Target, the archaeal replication protein RepA: MAQERLIKRRLPSKEKSIVDIQPETDVRVRLMGTVIDTTPNSIIIDDGTGKTEVYFGEEQNITNGQLVRIITRILPLIDGFECRGEAIQVLDGFDLDLYKKARKIIKNF

Starting minibinder: QPNYFDENSTDYSPVLALILRVAEGYERNGGRLTDPRYAGFSREETRDLFLSALRRSNRILDDPDISEENRRRADRAERVVTRALRPYIQ

Predicted structure:
Amino acid sequence: MAQERLIKRRLPSKEKSIVDIQPETDVRVRLMGTVIDTTPNSIIIDDGTGKTEVYFGEEQNITNGQLVRIITRILPLIDGFECRGEAIQVLDGFDLDLYKKARKIIKNF
Amino acid sequence: QPNYFDENSTDYSPVLALILRVAEGYERNGGRLTDPRYAGFSREETRDLFLSALRRSNRILDDPDISEENRRRADRAERVVTRALRPYIQ
């Protein structure tokens, strides 16, 4: 049904740890981590495997210490990559450690 | 591996409603499955049910074109299913 509509859909994200981002092949990723710094046009997150800055076109009303999920484009650079943020959600109260353990089981499921 | 939730439909509302009803009911009833569809599930089957629910919720959250309403519901599903998995995670 939905496939026959020829909707112009963006590629789905893939959940990744920051350390595992492959700039040459990753187009869109979903990151989950703690905000460690903000600027008017970016948020820096730490997911325990790495840190990355994610650029947004506007200020996001996010404060340091919040747990977030970010959907971001990955743009390869000569030395690394740039994250262009597409969505951000605050995950207050979410047990990220438990979630990560569950996700490891799913990979073998 | 059992596939307890529809993984092919791009209409997410029915599957999210089912996941939320099952997981929230489980939590509300002290860690007991009350939905007739899953009556008699063993501990292992219950674990696999919630692992399947988490996988489905994650795949929905991977859609960048998801409606805000379904994104919130999938986020809620991810949270409650993750909590439901606590007794099974070591």

The binder's second and third helices and their connecting loop lie against the target's helix from Leu98 to Ile106, nearby strands carrying Arg30 and Arg69, and loops that include Arg10 and Phe109. Nothing here comes from experiment: all structures and binding effects are computed predictions. Each round mutates the template, the best binder so far.

## Round 1

Problem: The binder's loop residue Asp65 forms a salt bridge with target Arg10. What does D65V do?

Solution: The variant is expected to be a weaker binder. Valine makes no steady contact, and binder Pro64 loses its backbone hydrogen bond to Arg10. The negative charge probably helps anchor this loop.

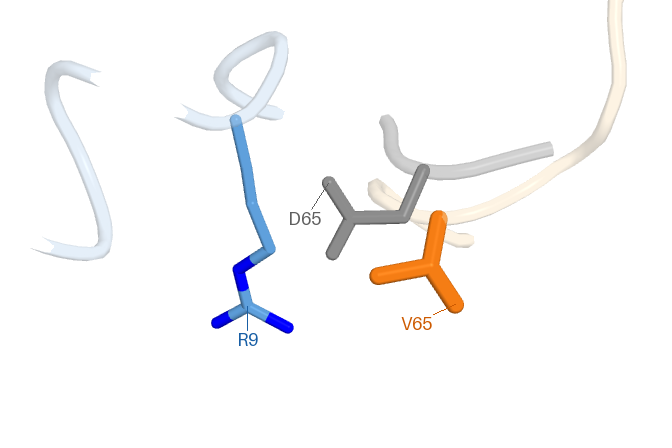
D65V near target Arg9, with the old side chain overlaid in gray, the new one in orange and the target in blue. Only one of the repeated predictions is pictured each time, with dashes for its possible hydrogen bonds; the discussion ignores those that don't recur across predictions.

## Round 2

Problem: Gln1, at the binder's tip, rests on target Phe109. Does Q1A matter?

Solution: Predicted binding is about the same. Alanine also touches Phe109, so glutamine's amide seems dispensable.

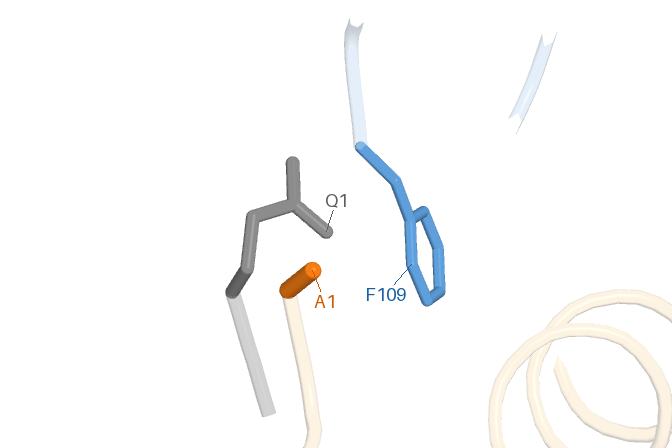
Q1A beside target Phe109.

## Round 3

Problem: What if Q1G removes the side chain resting on target Phe109 altogether?

Solution: A stronger binder is expected, and Q1G enters the template. Glycine only grazes Phe109, so packing does not explain the gain; a more flexible terminus might.

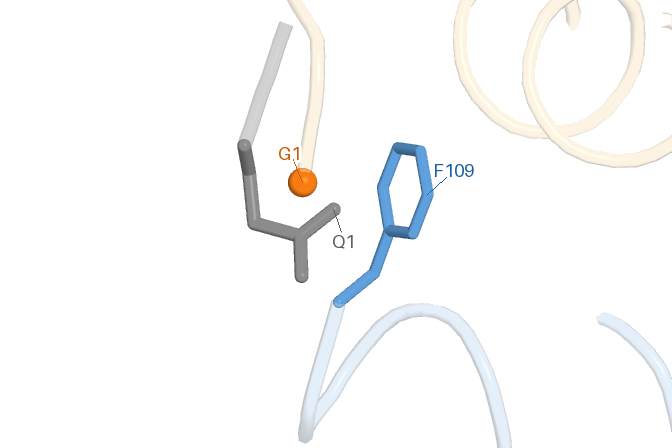
Q1G beside target Phe109.

## Round 4

Problem: Binder Ser13, in helix 1, has no steady target contact. What follows from S13D?

Solution: Little change in binding is predicted. Aspartate finds no partner either, and lost packing elsewhere, including binder Arg55 on target Phe109, carries no evident cost.

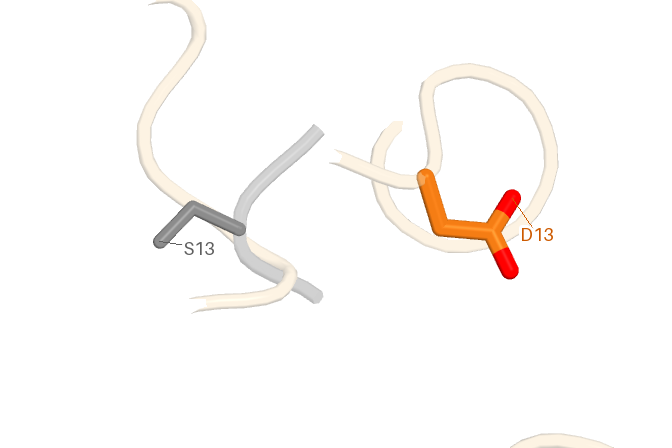
S13D, overlaid, with no target residue nearby.

## Round 5

Problem: Binder Asn58, in helix 2, hydrogen-bonds to target Tyr99 and Arg103, while binder Arg71, in helix 3, lies against target Gln89. How do S13D, N58R and R71Q fare together?

Solution: This combination is expected to be a weaker binder. The pose changes, positions 58 and 71 lose steady contact, and binder Asp13 just brushes Gln89. S13D was neutral alone, which casts suspicion on the other two.

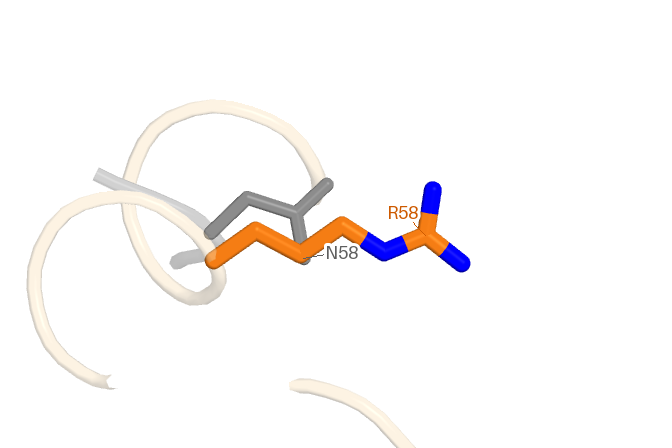
N58R, overlaid, with no target residue nearby.

## Round 6

Problem: What does N58R do alone, replacing the partner of target Tyr99 and Arg103?

Solution: A far weaker binder is expected. The pose again changes, leaving Arg58 without steady contact. A long, positive side chain probably fits poorly where a small, neutral amide bonded to a target arginine.

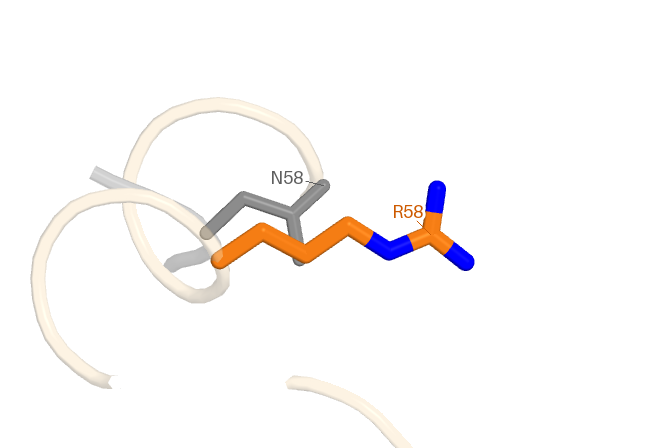
N58R alone, overlaid, with no target residue nearby.

## Round 7

Problem: Binder Asp75, in helix 3, forms a salt bridge with target Arg69 and a hydrogen bond with target Gln89. What about D75S?

Solution: The variant is expected to bind about as well. Serine hydrogen-bonds to both partners, so a hydroxyl apparently suffices here.

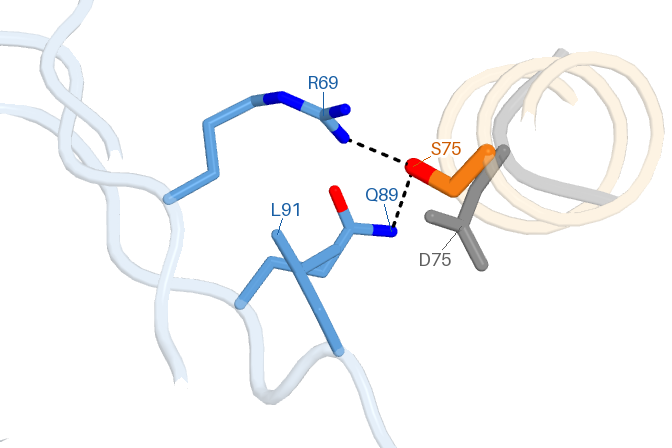
D75S with target Arg69, Gln89 and Leu91.

## Round 8

Problem: Binder loop residue Asp63 has no steady contact in this template, Asn58 bonds to target Tyr99 and Arg103, and Asp75 to target Arg69 and Gln89. What comes of N58R, D63A and D75S?

Solution: Together they are expected to make a weaker binder. The pose shifts, and none of the new residues keeps a steady contact. N58R is the likeliest cause, given round 6.

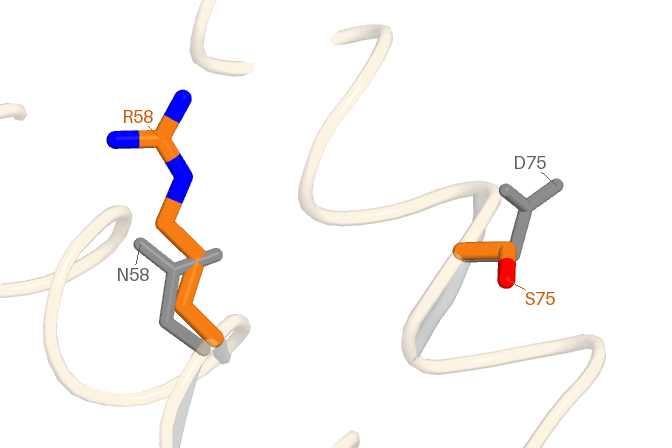
N58R and D75S, overlaid, with no target residue nearby.

## Round 9

Problem: Binder Asp63 lacks a steady partner, and Arg71 touches target Gln89. How does D63A with R71Q compare?

Solution: Predicted binding holds level. Ala63 grazes target Pro12, and Gln71 meets target Ile71. Binder Asp62 loses its bonds to target Ser13, perhaps offset by new bonds from helix 2 to target Arg30 and Phe109.

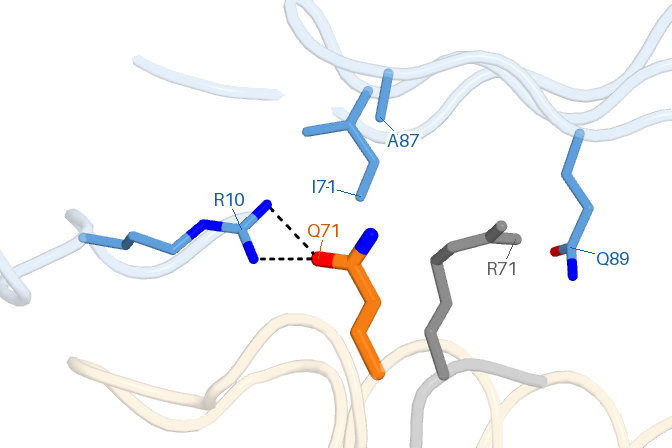
R71Q among target Arg10, Ile71, Ala87 and Gln89.

## Round 10

Problem: In binder helix 3, Ala74 and Ala84 make no steady target contact, while Asp75 engages target Arg69 and Gln89. What do A74G, D75S and A84L do?

Solution: The result is expected to be a stronger binder, and all three join the template. Ser75 hydrogen-bonds to Arg69, and binder Arg79 gains contact with target Gly93, but both also happened with D75S alone. Gly74 and Leu84 stay off the target, so the contacts leave the gain unexplained.

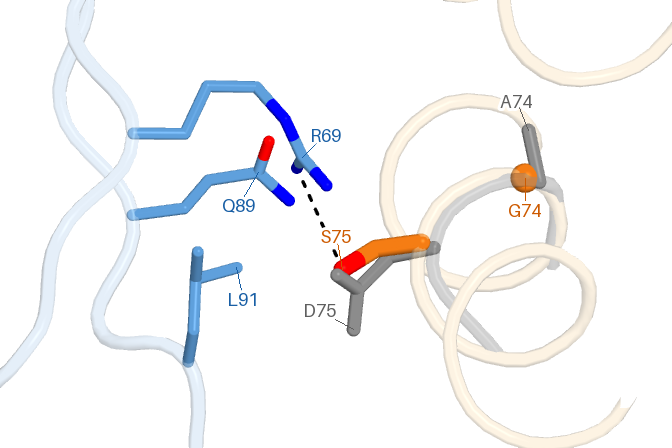
D75S and A74G near target Arg69, Gln89 and Leu91.

## Round 11

Problem: Binder Asp63 now forms a salt bridge with target Arg9, while Tyr88, in binder helix 3, has no steady contact. What about D63H with Y88F?

Solution: The pair is expected to give a stronger binder and is carried forward. His63 trades the salt bridge for packing on target Pro12, and Phe88 stays off the target. Ring against ring may suit this spot, though neither mutation is tested alone.

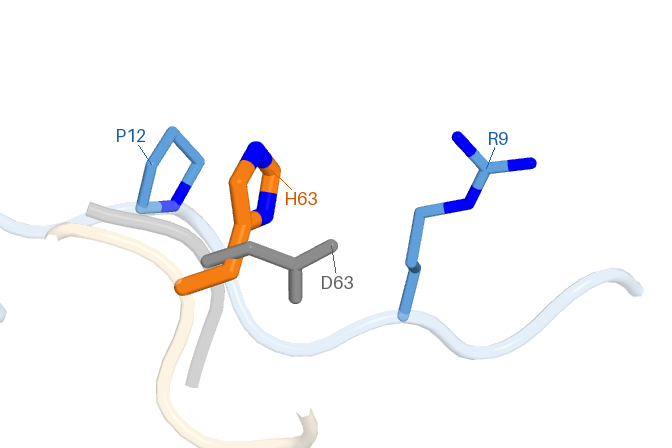
D63H with target Arg9 and Pro12.

## Round 12

Problem: Binder Ser57 has no steady contact, its neighbor Asn58 bonds to target Tyr99 and Arg103, and Arg71 holds target Gln89 through packing and a backbone hydrogen bond. How do S57T, N58R and R71Q fare?

Solution: This variant is expected to be a much weaker binder. No reliable pose emerges, so new contacts cannot be read. N58R is again the main suspect.

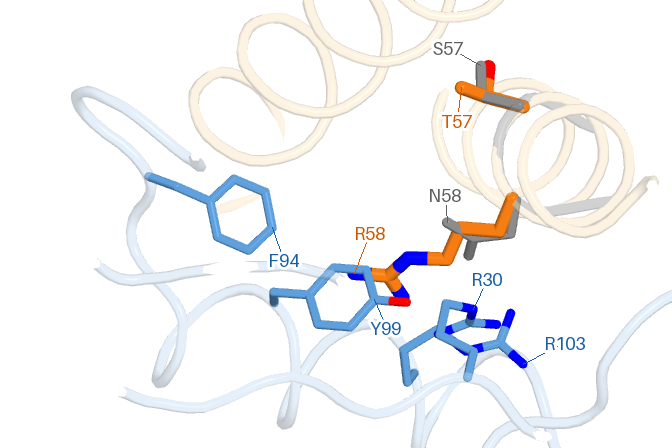
N58R and S57T laid onto the template's pose, near target Arg30, Phe94, Tyr99 and Arg103.

## Round 13

Problem: What if only N58R and R71Q are made, altering the partners of target Tyr99, Arg103 and Gln89?

Solution: A weaker binder is expected. Arg58 reaches target Glu15 for a salt bridge and touches Tyr99, but loses both hydrogen bonds and sits near positive target Arg30. Gln71 still touches Gln89. Repulsion and lost bonds plausibly outweigh the new bridge.

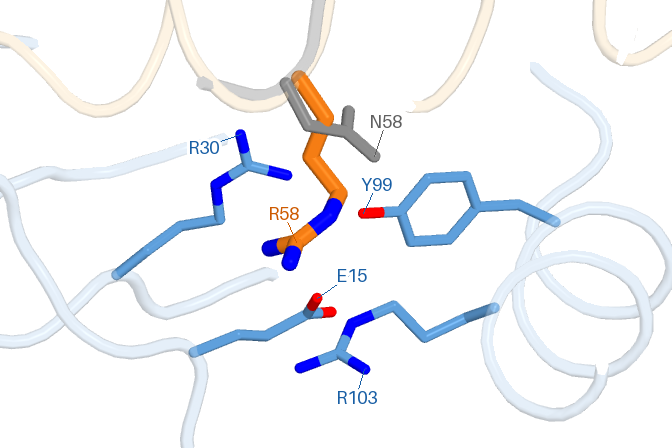
N58R among target Glu15, Arg30, Tyr99 and Arg103.

## Round 14

Problem: Binder His63 rests on target Pro12, while binder Ser13 and loop residue Ser42 have no steady contact. What follows from S13D, S42N and H63A?

Solution: The trio is expected to be a weaker binder. None of the new residues contacts the target steadily, and binder Pro64 shifts from target Arg28 to Pro12. Losing the histidine ring is a plausible cause, though it is not isolated.

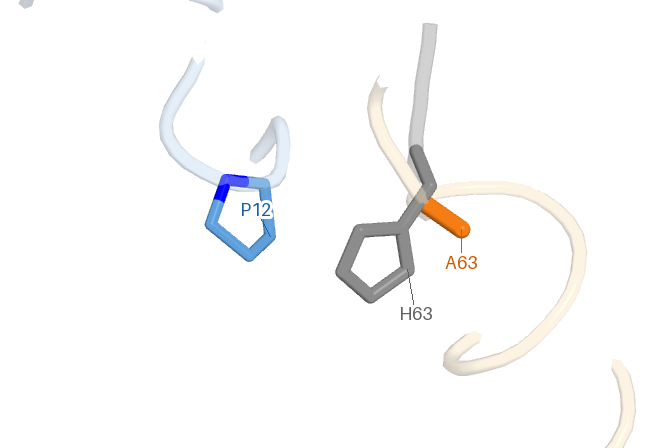
H63A beside target Pro12.

## Round 15

Problem: Binder Asn58 both bonds to and lies against target Tyr99 and Arg103. What does N58R alone do in the present template?

Solution: The expectation is a far weaker binder, with no dependable pose. As in round 6, arginine seems too long and too positive for this spot.

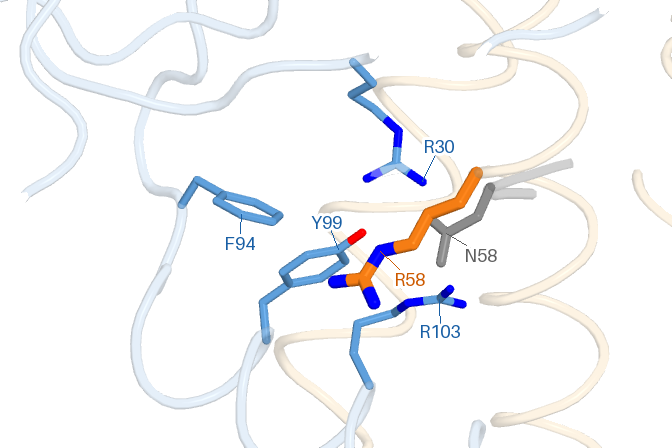
N58R laid onto the template's pose, near target Arg30, Phe94, Tyr99 and Arg103.

## Round 16

Problem: Binder Asp65 pairs with target Arg10, Arg71 holds target Gln89, and Arg83, in helix 3, grazes target Leu98. What do D65K, R71Q and R83H do?

Solution: They are expected to yield a weaker binder. Lys65 has no steady contact, while Gln71 and His83 still touch the same partners. Binder Glu78 also slips off target Phe94 and Tyr99. The lost Arg10 bridge probably contributes, echoing round 1.

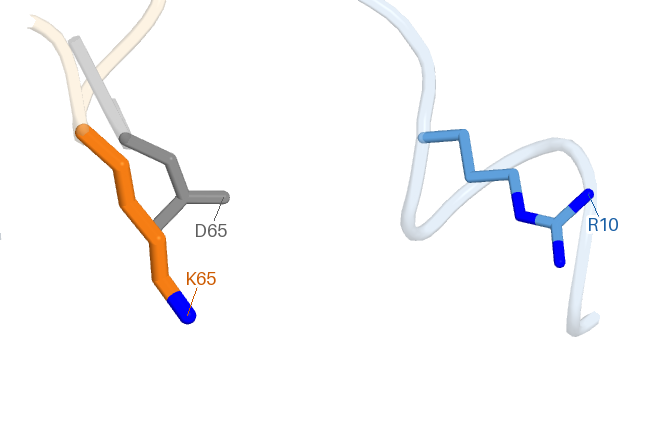
D65K near target Arg10.

## Round 17

Problem: Binder Glu78, in helix 3, forms a salt bridge with target Arg69 and lies across target Phe94 and Tyr99. What does E78A do?

Solution: The mutant is expected to be a weaker binder. Alanine only skims Phe94, and binder Asn58 loses its bond to target Arg103. Glutamate likely supplies both a matching charge and the length to cover the aromatic rings.

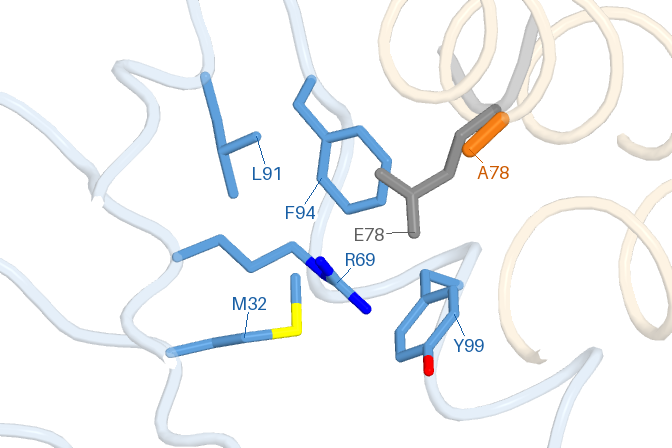
E78A among target Met32, Arg69, Leu91, Phe94 and Tyr99.

## What the target wants

The best design overall comes from round 11: GPNYFDENSTDYSPVLALILRVAEGYERNGGRLTDPRYAGFSREETRDLFLSALRRSNRILDHPDISEENRRRGSRAERVVTRLLRPFIQ

It carries Q1G, D63H, A74G, D75S, A84L and Y88F, and is expected to be a far stronger binder than the start.

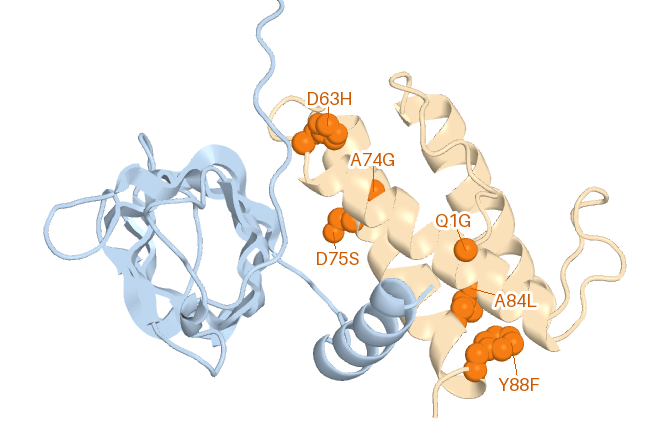
The final complex, with the target pale blue, the binder pale orange and changed side chains as orange spheres.

The predictions favor a small, neutral amide at binder position 58, facing target Tyr99 and Arg103. They also favor acids at 65 and 78, facing target Arg10 and Arg69. Glycine is preferred at position 1, whose backbone bonds to target Phe109 in the final model. Histidine at 63 may help against target Pro12, while 75 accepts either aspartate or serine.

Other modelled contacts go untested by mutation. Binder Leu51, Leu54, Thr82 and Ile89 cover the greasy face of the target helix, including Leu98, Tyr99, Ile105 and Ile106. Binder Asp62 and Arg86 pair with target Arg30 and Asp95, respectively.

Above all, the predictions argue against arginine at binder position 58, and against removing the acids at 65 and 78.